Substitutions in a minibinder against ribosomal RNA large subunit methyltransferase H

The target was bacterial ribosomal RNA large subunit methyltransferase H.

Target sequence: MFQFQVIAVSKPTGPWRELLELYHERLIHLARFQFTAIQPEKMGANVNRAQVIEREGERIIKALPKECVIIACDEQGKAYDSSQFVERLEHWSIQQTEPIVFVIGGPFGLSPAVTQVATSRLALAAWTLPHDLAVTVLLEQLYRACTIVTGKVYHY

Starting binder sequence: QFSGKLTVSEYDDFIALILILRYENILINITGEADKEDGIIEEFDVVVITKFTDPNDPDSARVKVERYGPLTFDEVKALIKKVDEENQ

A model of the two together, with the target as the first chain:
Amino acid sequence: MFQFQVIAVSKPTGPWRELLELYHERLIHLARFQFTAIQPEKMGANVNRAQVIEREGERIIKALPKECVIIACDEQGKAYDSSQFVERLEHWSIQQTEPIVFVIGGPFGLSPAVTQVATSRLALAAWTLPHDLAVTVLLEQLYRACTIVTGKVYHY
Amino acid sequence: QFSGKLTVSEYDDFIALILILRYENILINITGEADKEDGIIEEFDVVVITKFTDPNDPDSARVKVERYGPLTFDEVKALIKKVDEENQ
Repeated sequence: MFQFQVIAVSKPTGPWRELLELYHERLIHLARFQFTAIQPEKMGANVNRAQVIEREGERIIKALPKECVIIACDEQGKAYDSSQFVERLEHWSIQQTEPIVFVIGGPFGLSPAVTQVATSRLALAAWTLPHDLAVTVLLEQLYRACTIVTGKVYHY
Repeated sequence: QFSGKLTVSEYDDFIALILILRYENILINITGEADKEDGIIEEFDVVVITKFTDPNDPDSARVKVERYGPLTFDEVKALIKKVDEENQ
């Protein structure tokens, strides 16, 4: 059984929150699953983009579990098809019972500190996705991987 | 031995400090806040992250996260010295 944590800067809102709740309910039947929302930082007169990135990165670092594998969600990362993604998830899981932690940054991306400690980088699409869509895509891919591992087949 | 990056963010009523220290497979994240009135940071939180990479399988690195705080500045210095000595 997989153990997943998703750490995302800000909680999805509106229809995206409803999708988060749907996938949360689906995932907890197939895996140990946790979603953690990070407080976003706002630009202001005295706070620029670089400071937003570093502040959000610091909050992500403080939210990490004691022992884990860290996957940074980043359009510059590696893309997988569904079977390849299952293989990666199994590979990251075989070494320990620790969670696989997926990290999704705010609109300005992940800090260098976060990307440096990451085990690997994962591209959810070749294009930049808006935050709430990126969360939704990740959750669907985790769910699909779980159904493949448990032998469940869904027709969409 | 450690390379460092300091970020200072100024808000309406406080200042936030983030100091990142890096050496090989270790990252130390040091944070503190101070009221603008005094500008004195008395308490620090520290996160030490150690990345364990298997040379035969670099895409499987594990991460260990150790948290300390609140610490005084002297305790932060002692912690950094301890981490440095353990990695020599």

None of these binders was made or assayed; all structures and effects on binding are computed predictions.

Variant 1. The substitution A16R was made in the second strand of the starting binder, which served as the reference. Ala16 had only grazed target Arg55. The variant ranked lower. Arg16 formed a salt bridge with target Glu58, but binder Tyr11 lost its hold on target Glu41, and binder Ile18 its contact with target Glu54. The new charge pair apparently did not repay the disturbance nearby.

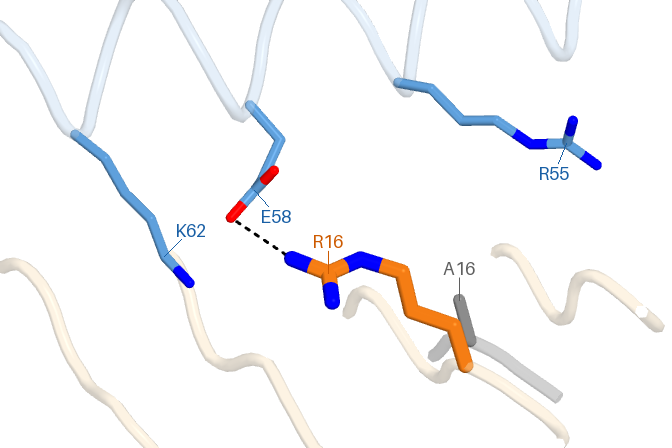
A16R with target Arg55, Glu58 and Lys62, showing the old side chain in gray, the new one in orange and target residues in blue. Only one of the repeated predictions is pictured each time, with dashes for its possible hydrogen bonds; the text goes by what most predictions agree on, which may be fewer bonds.

Variant 2. D45E lengthened an acidic side chain in the fourth strand, where Asp45 had formed a salt bridge with target Lys62. The variant ranked level with the reference and was not kept. Glu45 hardly reached the lysine, which suggested that this bridge contributed little.

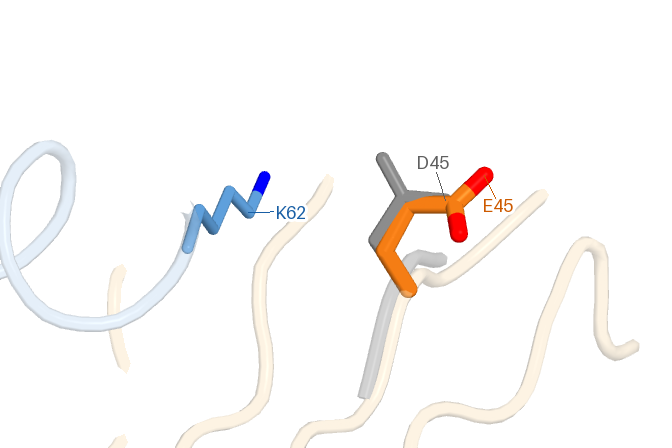
D45E with target Lys62.

Variant 3. R22K exchanged one basic residue for another in the second strand. Arg22 had lain against target Gln116 and hydrogen-bonded to it. This variant scored below the reference. Lys22 made no stable target contact, and the binder sat differently: its Asp13 paired with target Arg55 and its Ile20 met Gln116, while its Lys5 and Thr7 left target Glu54 and its Tyr11 lost the hydrogen bond to target Glu41. The cost may have come from this wider shift as much as from the local loss.

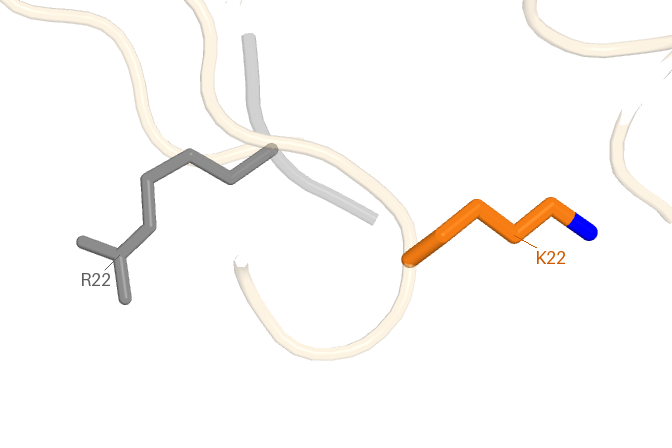
R22K, with the old binder laid onto the new pose and no target residue near enough to be drawn.

Variant 4. R62E reversed a charge in the fifth strand, where Arg62 had made glancing contact with target Cys68, Gln95, Gln96 and Glu98. By the model, the variant was far less likely to bind. It could not be placed on the target with confidence. Repulsion between the new carboxylate and Glu98 was a plausible cause, since even a lightly touching residue feels nearby charge.

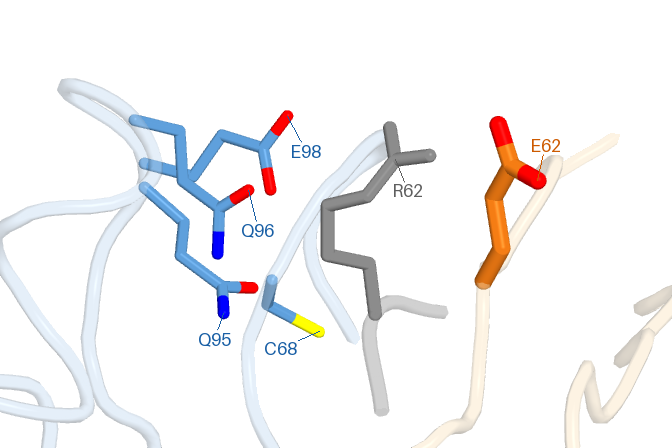
R62E laid onto the earlier design's pose, with target Cys68, Gln95, Gln96 and Glu98.

Variant 5. V63L enlarged the next residue of that strand. Val63 had shared a backbone hydrogen bond with target Cys68 and rested against target Ile70. The variant ranked below the reference. Leu63 preserved both interactions and also pressed against target Cys68 and Val117, so lost contacts did not explain the result. The longer nonpolar side chain may have fitted the available space less comfortably.

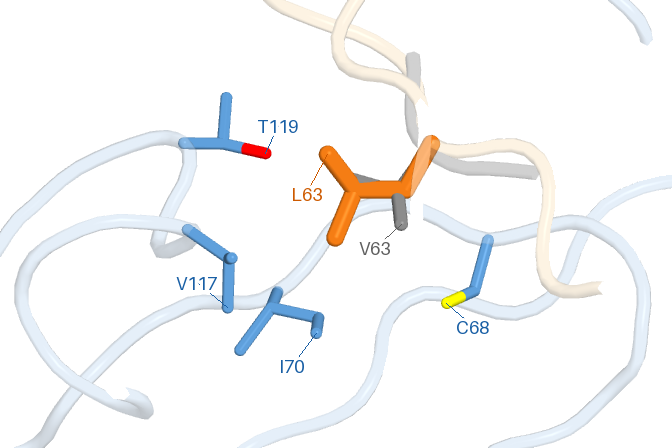
V63L with target Cys68, Ile70, Val117 and Thr119.

Variant 6. Y11W altered the loop after the first strand, where Tyr11 had leaned on target Glu41 and hydrogen-bonded to both Glu41 and Arg55. The variant scored far below the reference. Trp11 lay against target Gln51 and Arg55 without those hydrogen bonds. Binder Lys5 and Thr7 lost target Glu54, and binder Ile18 lost Arg55, although binder Asp57 gained a salt bridge with target Arg88. The site probably favored tyrosine's hydroxyl, which can both donate and accept hydrogen bonds, over a larger ring.

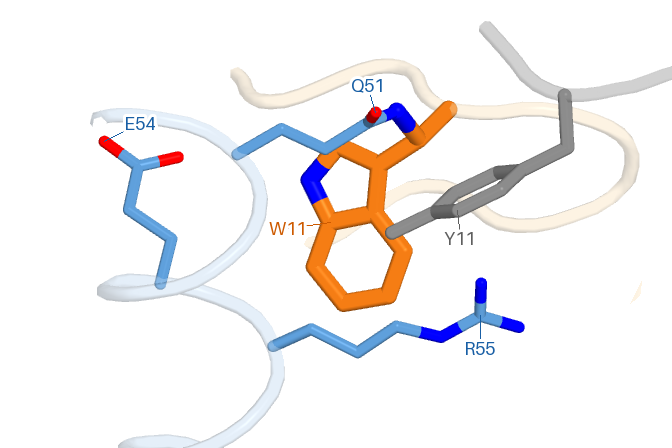
Y11W, with the old binder laid onto the new pose, and target Gln51, Glu54 and Arg55.

Variant 7. D59P lay in the loop between the fourth and fifth strands. Asp59 had made a salt bridge with target Arg88, a hydrogen bond with target Ser120 and, through its backbone, another with target Trp92. The variant ranked much lower. Pro59 merely brushed target Arg88, Trp92 and Thr119, and binder Tyr11 and Ile18 also lost contacts. Proline has no charge or backbone amide hydrogen and restricts loop shape, so it probably dismantled a polar anchor.

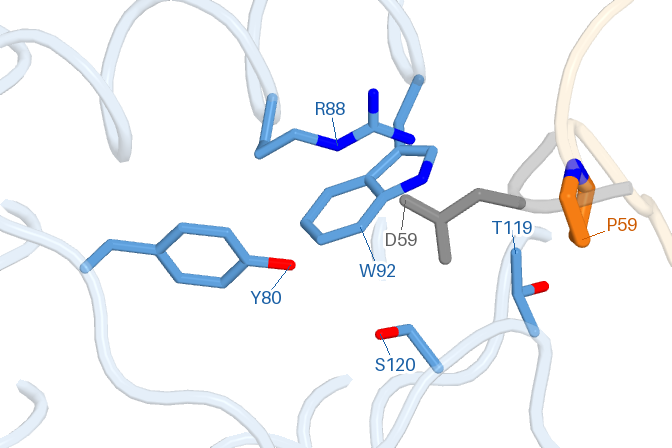
D59P with target Tyr80, Arg88, Trp92, Thr119 and Ser120.

Variant 8. A61H introduced a ring into the same loop, where the backbone of Ala61 had hydrogen-bonded to target Thr119. The model judged this variant less likely to bind. His61 retained that bond and added side-chain contact with Thr119, but binder Asp59 lost its links to target Arg88 and Ser120. The added bulk seemed to have unsettled a more valuable neighbor.

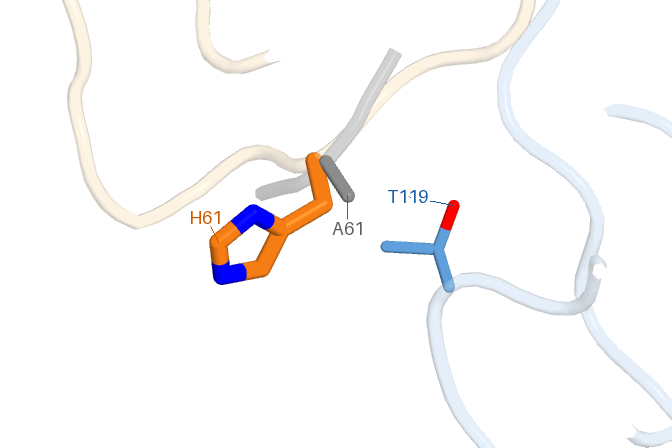
A61H with target Thr119.

Variant 9. S9T added a methyl group in the first strand, where Ser9 had just reached target Gln51. The variant scored above the reference and replaced it. Thr9 touched target Asn46, Val47 and Gln51 only lightly, and binder Ile18 lost contact with target Glu54, so the contacts offered no clear explanation. Threonine's branched side chain generally suits strands and may have steadied this one.

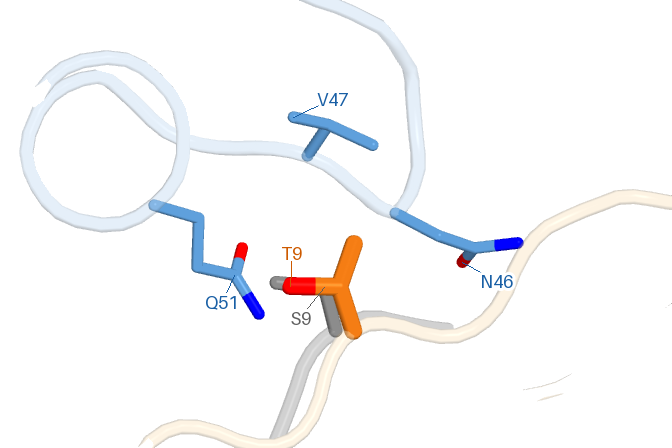
S9T with target Asn46, Val47 and Gln51.

Variant 10. V63N put a polar residue in the fifth strand of the new S9T reference. Val63 had lain against target Cys68 and Ile70, with a backbone hydrogen bond to Cys68. The ranking was essentially unchanged, and valine was retained. Asn63 kept the backbone bond and the Ile70 contact and hydrogen-bonded to the backbone of target Val117, while binder Arg67 lost its bond to the backbone of target Ile61. Gains and losses may have balanced. Taken with V63L, this suggested that fit mattered more here than hydrophobicity.

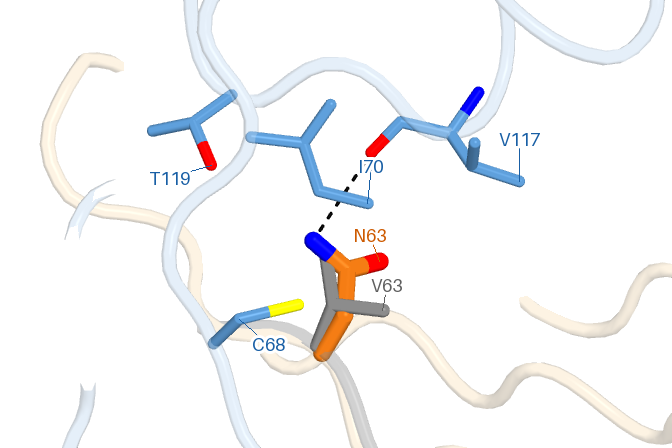
V63N with target Cys68, Ile70, Val117 and Thr119.

Variant 11. E33K reversed a charge in the third strand, where Glu33 had formed a salt bridge with target Arg55. The variant ranked lower than the reference. Lys33 found no lasting partner on the target. The likely reason was that an attraction had been removed and a positive charge placed near the arginine.

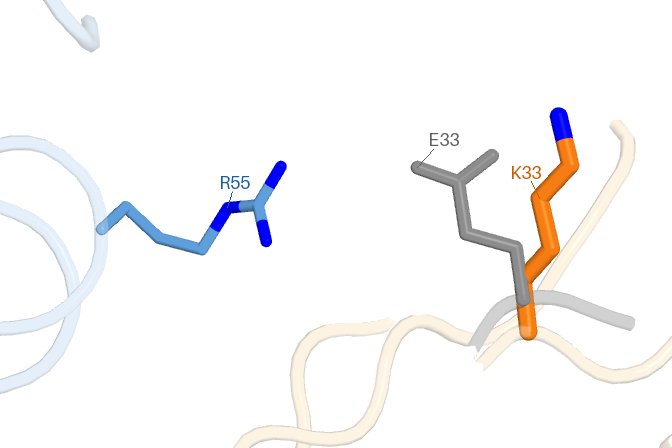
E33K with target Arg55.

Variant 12. K64L placed a nonpolar side chain in the fifth strand, where Lys64 had skimmed target Lys66. The variant scored about the same as the reference, which was retained. Leu64 settled against target Lys66 and Glu67, but covering these charged residues with a hydrophobic group apparently brought little benefit.

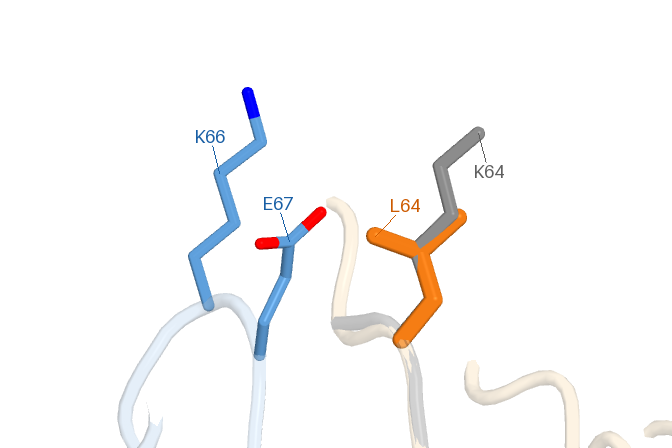
K64L with target Lys66 and Glu67.

Variant 13. N29L replaced an amide with a nonpolar group of similar size in the third strand, where Asn29 had rested on target Ile61. By the model, the variant was more likely to bind, and it became the reference. Leu29 contacted Glu58, Ile61 and Lys62 along a target helix. Binder Thr9 also closed against target Gln51, and binder Ile18 regained target Glu54. Leucine probably suited the surface formed by Ile61 and the aliphatic stems of its charged neighbors, without the cost of burying an amide.

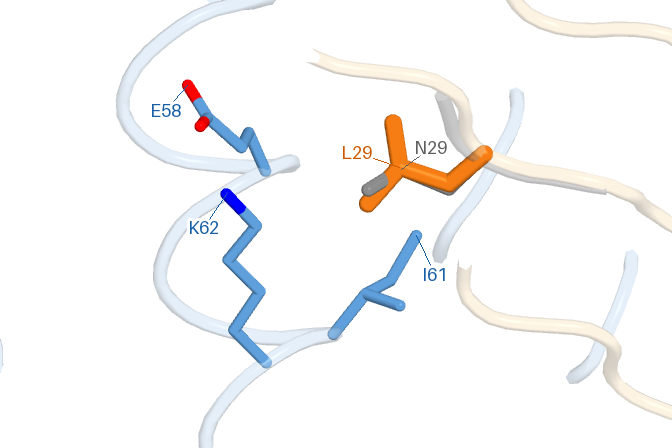
N29L with target Glu58, Ile61 and Lys62.

Variant 14. P58F was made in the S9T/N29L reference, in the loop preceding the fifth strand. Pro58 had been in marginal contact with target Thr119. The variant ranked far lower. No reliable binding arrangement was predicted, leaving no contacts to interpret. Proline may have held the loop in shape for neighboring Asp59, or the phenyl ring may have been too large for the site.

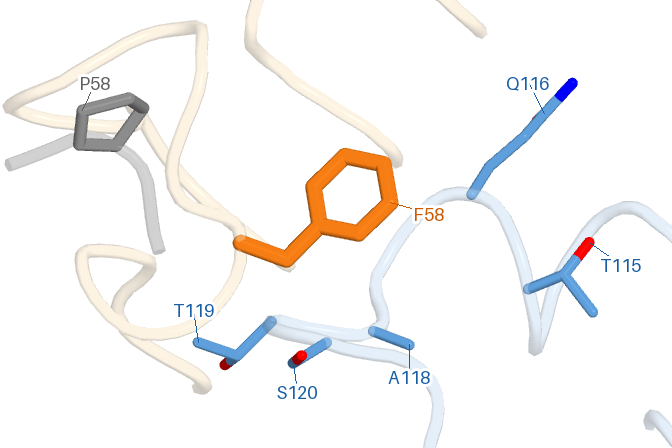
P58F laid onto the earlier design's pose, with target Thr115, Gln116, Ala118, Thr119 and Ser120.

Variant 15. R22I put a branched nonpolar residue in the second strand, where Arg22 had lain against target Gln116 and hydrogen-bonded to it. The variant scored on a par with the reference and was not adopted. Ile22 stayed against Gln116 without the hydrogen bond, and binder Leu27 also reached that residue. Together with R22K, this suggested that steady contact with Gln116 mattered more than positive charge or the hydrogen bond.

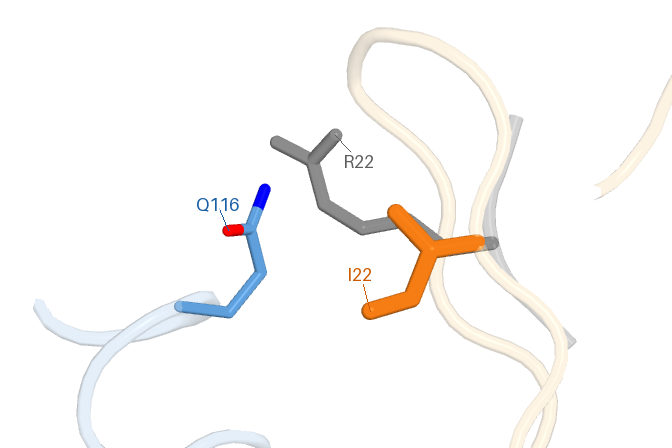
R22I with target Gln116.

Variant 16. K64Q removed a charge from the fifth strand, where Lys64 had lightly touched target Lys66 and Glu67. The variant ranked alongside the reference, and lysine was kept. Gln64 made the same faint contacts, while binder Thr9 loosened from target Gln51. As with K64L, the side chain at this position appeared to matter little.

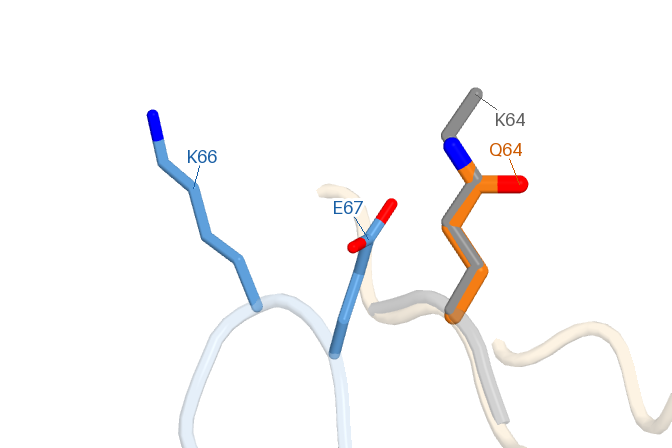
K64Q with target Lys66 and Glu67.

The best design overall carried S9T and N29L. It ranked far above the starting binder, and its interface was predicted with confidence.

Final binder sequence: QFSGKLTVTEYDDFIALILILRYENILILITGEADKEDGIIEEFDVVVITKFTDPNDPDSARVKVERYGPLTFDEVKALIKKVDEENQ

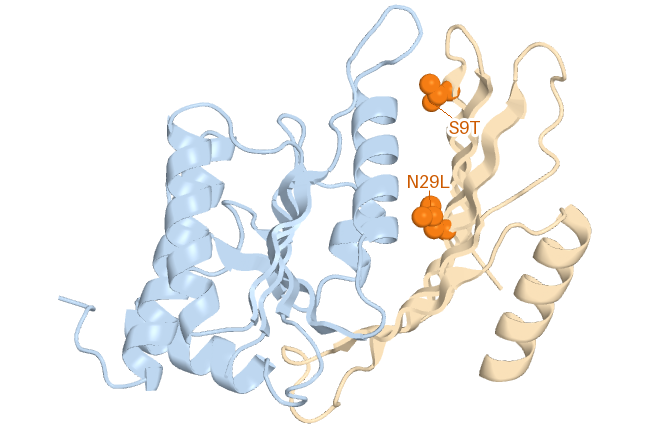
The final complex, with the target in pale blue, the binder in pale orange and side chains that differ from the start as orange spheres.

Overall, the predictions favored a binder that laid nonpolar strand residues across the target's helices and flanked them with matched polar groups. Binder Leu29, Val47 and Ile49 covered target Ile61, and binder Leu27 and Ile49 covered target Val117; of these positions only 29 was varied, and leucine was preferred to asparagine. At one end, the model favored binder threonine at 9 near target Gln51, tyrosine at 11 for target Glu41 and Arg55, and an acid at 33 for Arg55. At the other, it favored a binder loop with proline at 58, aspartate at 59 for target Arg88 and Ser120, and a small residue at 61. The adjoining strand paired with the target backbone through binder positions 63 and 65, with valine or asparagine accepted at 63 and Arg62 facing target Glu98.

Binder position 22 accepted arginine or isoleucine against target Gln116, but fared worse with lysine, while positions 45 and 64 tolerated the substitutions tried. The predictions disfavored charge reversal at binder positions 33 and 62, proline at 59, and the bulkier residues tried at 11, 16, 58, 61 and 63, even where these added contacts of their own.